Side-chain changes in a minibinder against a Bacteroidota pyrophosphokinase

A site that places acidic and basic side chains among aromatic rings poses a chemical problem: a binder must cover nonpolar surface without stranding charged groups that water would otherwise solvate. The site here belongs to 2-amino-4-hydroxy-6-hydroxymethyldihydropteridine pyrophosphokinase from Bacteroidota, an enzyme of folate biosynthesis, and the binder is a 63-residue miniprotein. All structures and binding effects are computed, and none is measured experimentally.

Target sequence: MNQSILVIGGNLGPREQHLQQAVSLIHAEAGPVRKASALYETAAWGKVEQPAYLNQALLIDTVLEAPALLEKLLEIEHRIGRIRREKWGARVIDIDIIFYNDAIIQTPTLKVPHPQMQHRRFVLVPIVEIAPDWVHPLLGRNMVELLEQTSDTLEVRKVQ

Starting binder sequence: MEKEILEKLELFKKGKISLQEFFEFYYKKAAPSMSFRNAKLSFGRFLDKNGVDLEEEIVMNLP

Each trial changes the binder and is compared with the working design, the best one up to that point.

Trial 1. Gly44Trp + Asp48Tyr puts aromatic rings at two positions in the binder's third helix that only graze target Trp88. Predicted binding is weaker, and the changes are dropped. The variant has no reliably modelled placement on the target. The rings may crowd Trp88, though their effects cannot be separated.

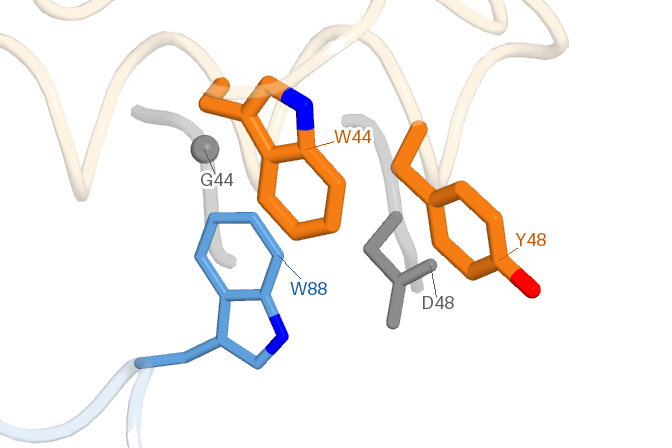
Gly44Trp + Asp48Tyr near target Trp88, with old side chains in gray, new ones in orange and target residues in blue. The close-ups each come from a single predicted structure, whose polar contacts are dashed; only those that persist from model to model count as bonds in the text.

Trial 2. Met34Asp replaces a loop methionine that rests against target Tyr53. Predicted binding is essentially unchanged, so Met34 stays. The aspartate also lies against Tyr53, suggesting that this contact does not require a long nonpolar side chain.

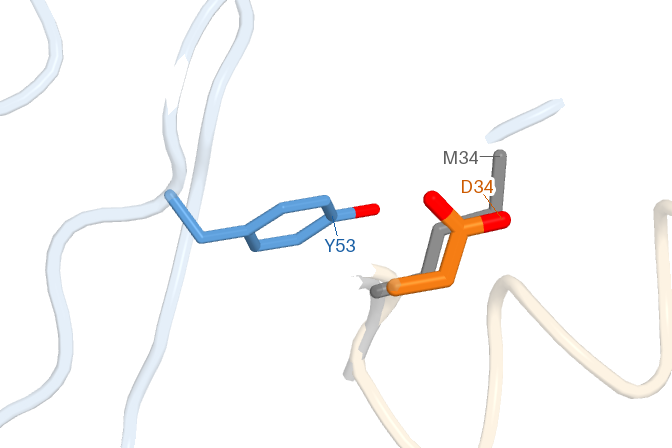
Met34Asp beside target Tyr53.

Trial 3. Ser33Val + Arg37Glu + Glu56Arg alters a loop serine touching target Thr42 and reverses two charges. Binder Arg37 forms salt bridges with target Glu77, Asp94 and Asp96, close to the like charge of Arg91, and hydrogen-bonds to the Ile95 backbone. Binder Glu56, in the fourth helix, pairs with target Arg82 and lies against Lys87 and Trp88. The predicted effect is neutral, and nothing is kept. The binder shifts: Val33 meets target Tyr53, Glu37 pairs with target Arg91, and Arg56 hydrogen-bonds to the target Lys87 backbone. New contacts may offset those lost.

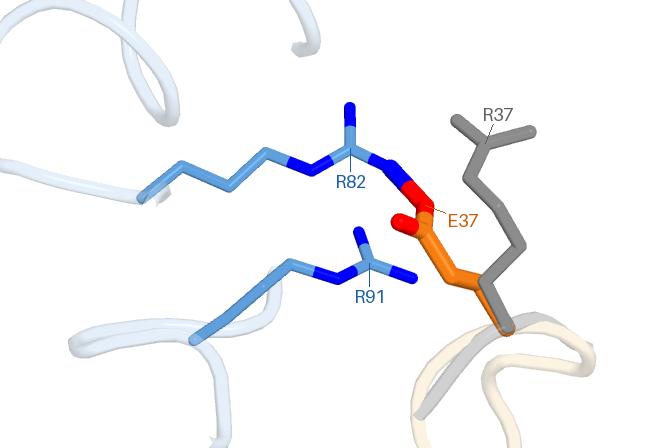
Arg37Glu with target Arg82 and Arg91, the old binder laid onto the new pose.

Trial 4. Pro32Ala + Leu54Ile affects two loop residues. The proline touches target Trp45, and the two hydrogen-bond through their backbones to target Arg120 and Lys87, respectively. Predicted binding stays about level, and the working design stands. Ala32 retains the proline's contacts, while Ile54 keeps its bond and reaches target Trp88. Backbone bonds plausibly tolerate such modest side-chain differences.

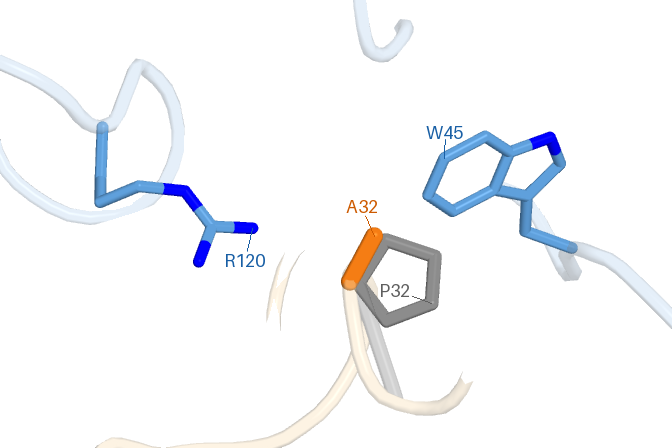
Pro32Ala with target Trp45 and Arg120.

Trial 5. Met34Arg + Arg45Asn + Leu54Ile changes the residues touching target Tyr53, Trp88 and Lys87, respectively. Binder Arg45, in the third helix, both lies against Trp88 and hydrogen-bonds to its backbone. The predicted effect is negative, and the set is discarded. No dependable complex emerges. Since Leu54Ile was tolerated in trial 4, suspicion falls on the added charge at 34 or the shortened side chain at 45.

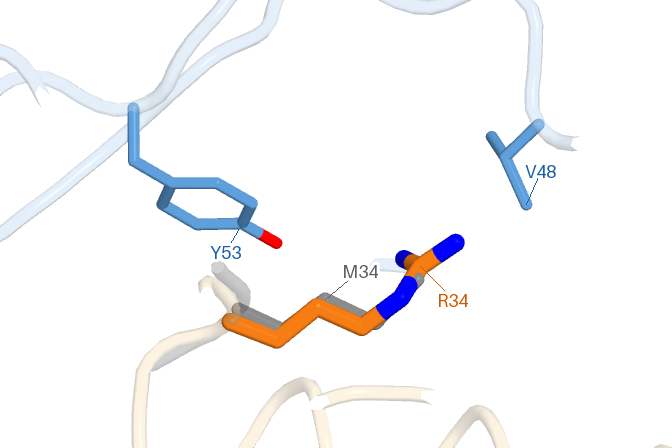
Met34Arg with target Val48 and Tyr53.

Trial 6. Phe36Ile + Asp48Val alters two residues of the third helix. The phenylalanine sits among target His114, Gln116, Arg120, Phe122 and Val123, whereas the aspartate only brushes Trp88. Binding is predicted to be weaker, so neither change is adopted. The binder's position becomes uncertain. Loss of the well-surrounded ring is the likelier cause, although Asp48Val may contribute.

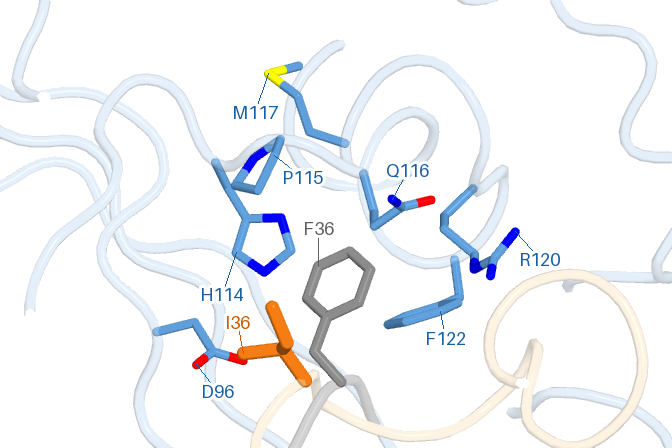
Phe36Ile among target residues including His114, Gln116, Arg120 and Phe122.

Trial 7. Phe36Leu + Gly44Lys replaces the same ring and adds a long cation where glycine skims target Trp88. The predicted effect is negative, leaving the working design as it is. Without a trustworthy model of the complex, either a poorly filled pocket or crowding near Trp88 could be responsible.

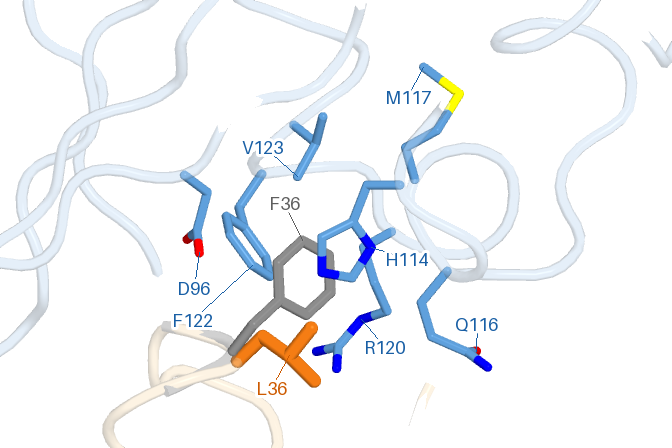
Phe36Leu, laid onto the earlier design's pose, with target His114, Arg120, Phe122 and Val123.

Trial 8. Asn38His replaces a third-helix residue that hydrogen-bonds to target Tyr53, Asp94 and the Arg91 backbone. Predicted binding hardly moves, and Asn38 remains. Histidine keeps the bond to Tyr53, reaches Asp94 through its own backbone and loses the Arg91 bond, while binder Pro63 gains contact with target Lys111. The exchange appears roughly even.

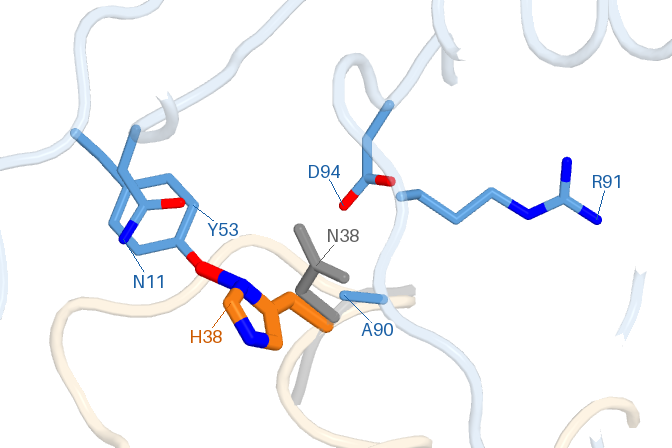
Asn38His with target Tyr53, Arg91 and Asp94.

Trial 9. Phe36Leu alone alters the side chain in the pocket lined by target His114, Arg120 and Phe122. Predicted binding is weaker, and phenylalanine is retained. This single change is enough to leave the binder without a well-defined placement. Leucine is similarly hydrophobic, so the pocket probably favors the size and flat face of the ring.

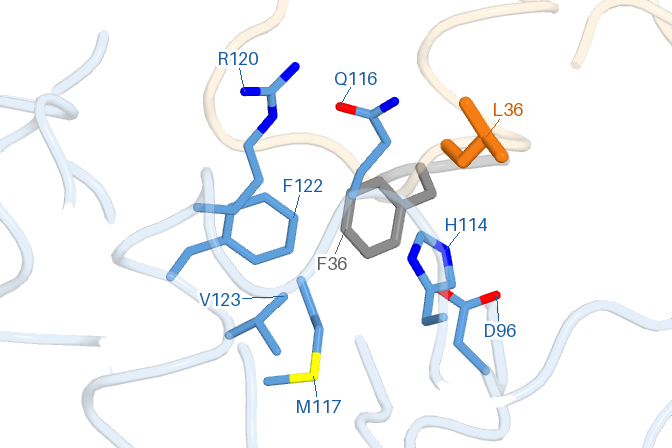
Phe36Leu among target His114, Gln116, Arg120, Phe122 and Val123.

Trial 10. Asn38Ser + Glu56Arg shortens the residue bonded to target Tyr53, Asp94 and Arg91 and reverses the charge paired with target Arg82. The predicted effect is positive, and both changes enter the working design. Ser38 still hydrogen-bonds to Tyr53 and Asp94. Arg56 gives up the salt bridge but bonds to the target Lys87 backbone and lies along Lys87 and Trp88, despite nearby Arg91. Binder Arg37 loses its bridge to target Asp94. A better fit may outweigh the lost ion pairs, but neither change can be credited alone.

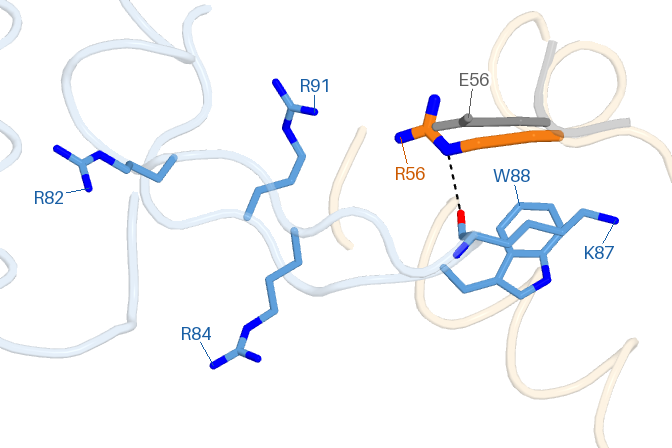
Glu56Arg with target Arg82, Lys87, Trp88 and Arg91.

Trial 11. Ala31Val + Ser33Ala modifies a loop in which the alanine has no lasting target contact and the serine now only skirts target Thr42, Ala43, Tyr53 and Leu154. Predicted binding is stronger, and the pair is carried forward. Ala33 settles against Thr42 and Ala43 and forms a backbone hydrogen bond to Thr42, although binder Gly44 loses one to target Trp88. The loop may sit closer without the hydroxyl. Val31 still makes no steady contact, so any contribution from it is presumably indirect.

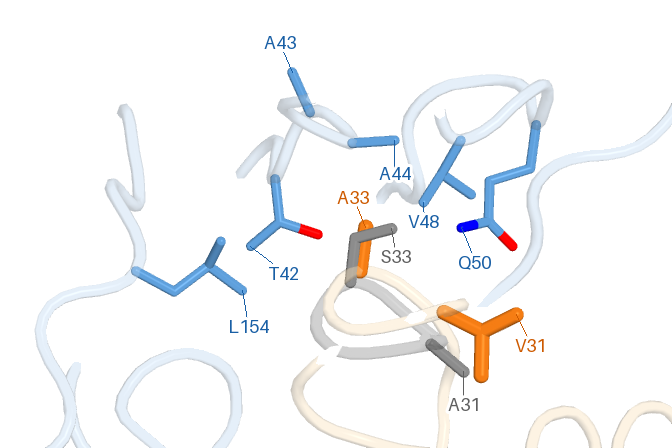
Ser33Ala and Ala31Val near target Thr42, Ala43 and Leu154.

Trial 12. Leu41Ile moves the branch point of a third-helix side chain lying against target Trp88 and Arg91. The predicted effect is positive, and Ile41 is kept. It touches the same residues, while binder Ser38 gains a backbone hydrogen bond to target Asp94. The new shape may seat the helix better.

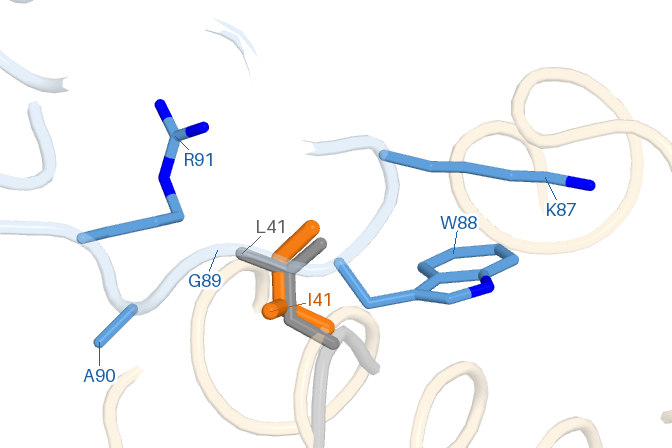
Leu41Ile beside target Trp88 and Arg91.

Trial 13. Phe36Met + Glu55Ile exchanges the ring beside target His114 and Phe122 and a loop glutamate in marginal contact with target Lys87 and Trp88. Predicted binding is much weaker, and both changes are set aside. The complex can no longer be modelled with confidence. As trial 9 suggests, a flexible chain probably cannot replace the ring, though Glu55Ile is not tested separately.

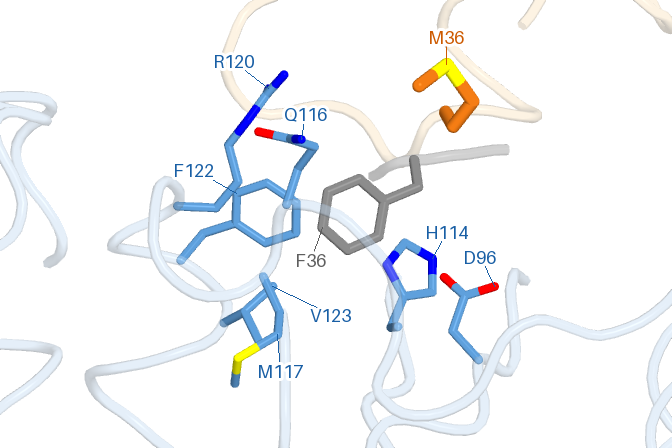
Phe36Met with target His114, Arg120, Phe122 and Val123.

Trial 14. Arg37Lys + Arg45Phe + Asp53Asn changes three charged residues. Binder Arg37 pairs with target Glu77 and Asp96, Arg45 lies against and bonds to target Trp88, and Asp53 pairs with target Lys87. Binding is predicted to be stronger, and all three join the working design. Lys37 keeps the Glu77 salt bridge and the Ile95 backbone bond and fits against target Arg91, Asp94 and Asp96. Phe45 rests on Trp88 without a hydrogen bond, and Asn53 has no steady partner. Closer packing may compensate for the lost polar contacts, but the individual contributions are unresolved.

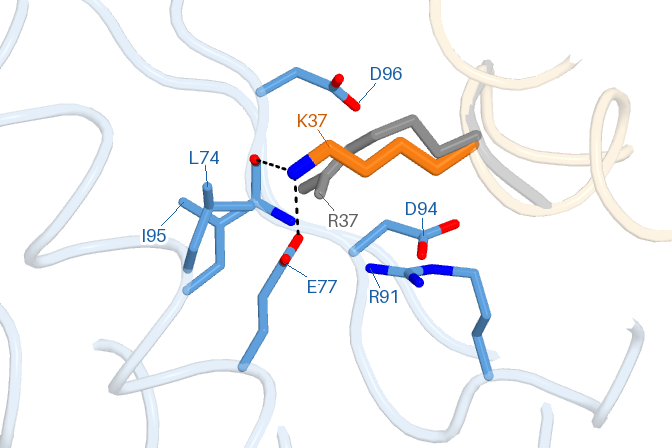
Arg37Lys among target Glu77, Arg91, Asp94, Ile95 and Asp96.

Trial 15. Glu24Phe + Met34Tyr introduces rings at a second-helix position barely reaching target Gln116 and at the loop position against target Tyr53. The predicted effect is positive, and both are retained. Phe24 lies against Gln116 and Tyr34 against Tyr53. Binder Tyr27 and the Pro32 backbone gain hydrogen bonds to target Arg120, and binder Ser35 switches its bond from target Asn55 back to Asp94. One or both rings may steady this part of the interface.

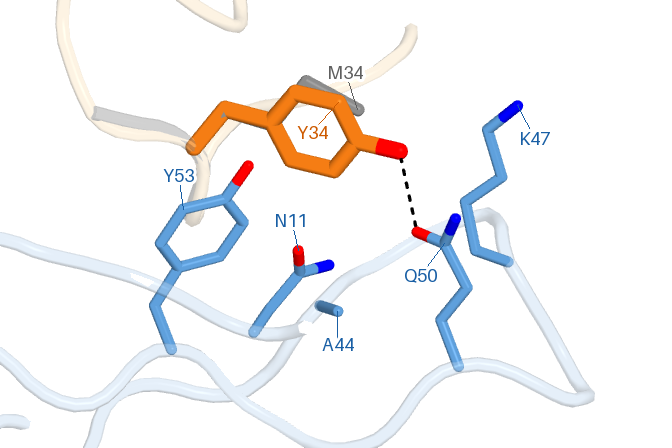
Met34Tyr with target Ala44, Gln50 and Tyr53.

Trial 16. Ile41Val + Gly44Ile trims the side chain against target Trp88 and Arg91 and enlarges the glycine, whose backbone is again hydrogen-bonded to Trp88. Predicted binding is far weaker, so the working design is unchanged. Val41 keeps its partners, but Ile44 has no stable contact, and binder Leu54 loses its bond to target Lys87. Contacts of binder Lys37 with target Asp96 and of binder Arg56 with Lys87 also disappear. Bulk at 44 may push the target loop away, although the smaller valine could share the blame.

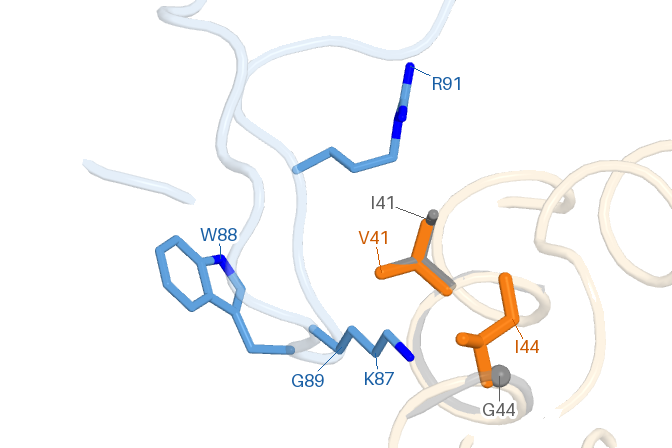
Ile41Val + Gly44Ile along target Lys87, Trp88, Gly89 and Arg91.

Trial 17. Phe45Glu substitutes a carboxylate for the ring resting on target Trp88. The predicted effect is strongly negative, and Phe45 stays. No reliable binding arrangement is found. Glutamate probably covers the indole poorly and is costly to remove from water, whereas the original arginine has a long stem and a cation suited to an aromatic face.

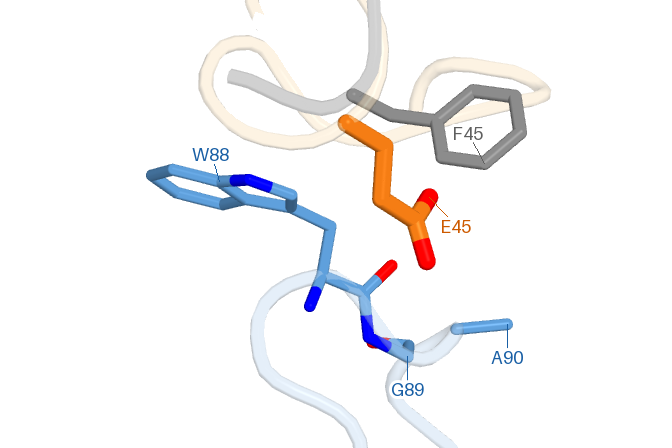
Phe45Glu, laid onto the earlier design's pose, with target Trp88, Gly89 and Ala90.

Trial 18. Phe45Leu places an aliphatic side chain at the same contact with target Trp88. Predicted binding is about the same, and the change is not taken up. Leucine also rests on the indole, implying that nonpolar coverage suffices here without a ring.

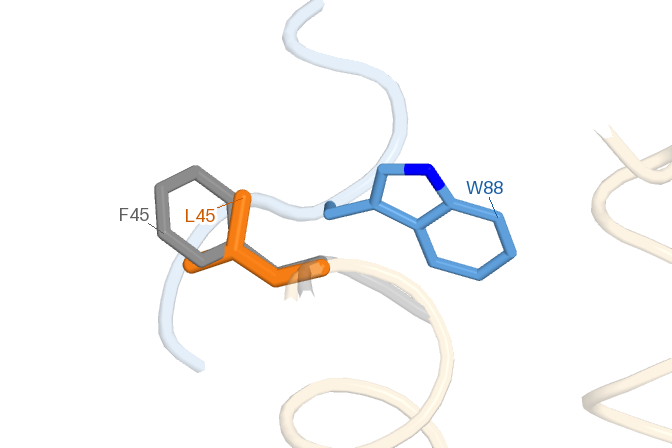
Phe45Leu against target Trp88.

Trial 19. Pro32Phe + Tyr34Trp enlarges two loop residues, the proline touching target Trp45 and bonded to Arg120, and the tyrosine touching target Tyr53. Predicted binding is much weaker, and the pair is discarded. The binder's placement is no longer clear. Because alanine at 32 was tolerated in trial 4, excess bulk at either position seems likelier than loss of proline's rigidity.

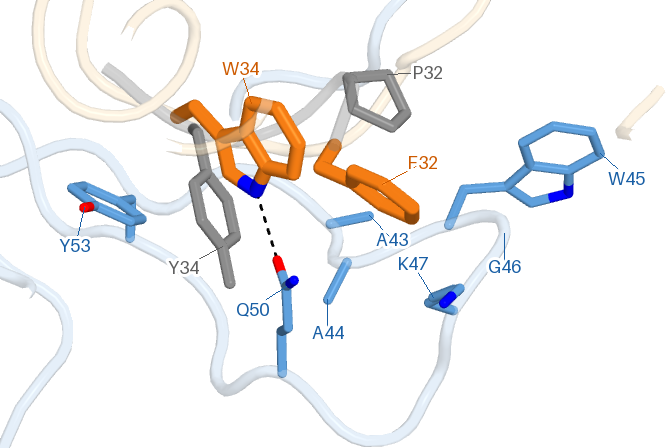
Tyr34Trp and Pro32Phe near target Ala44, Trp45, Gln50 and Tyr53.

The best design overall is that of trial 15, which accumulates the changes from trials 10, 11, 12, 14 and 15. Its predicted binding is far stronger than that of the starting binder, and its interface is modelled with confidence.

Final binder sequence: MEKEILEKLELFKKGKISLQEFFFFYYKKAVPAYSFKSAKISFGFFLDKNGVNLEREIVMNLP

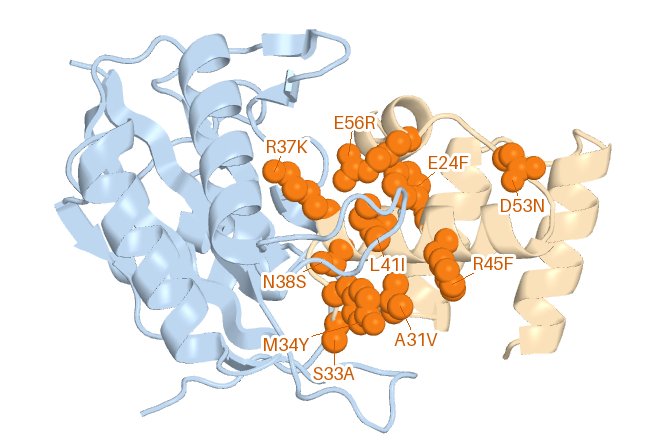
The whole final complex, with the target in pale blue, the binder in pale orange and side chains that differ from the start as orange spheres.

The predictions favor phenylalanine at binder position 36, in the pocket of target His114, Arg120 and Phe122. Around target Trp88, they favor isoleucine over leucine at 41 and phenylalanine or leucine at 45, with glycine at 44. Binder Lys37 beside target Glu77, and Ser35 and Ser38 bonded to target Asp94, form the polar center, while binder Leu54 and Arg56 hydrogen-bond to target Lys87. Binder Phe24, Ala33 and Tyr34 complete the surface against target Gln116, Thr42 and Tyr53. The choices at 24, 33, 34, 37, 38 and 56 are supported only in combination, and some predicted gains come despite lost salt bridges.

The clearest things to avoid are leucine at 36 and glutamate at 45. On the less direct evidence of combined changes, the predictions also disfavor other nonaromatic residues at 36, large side chains at 44, and phenylalanine at 32 together with tryptophan at 34.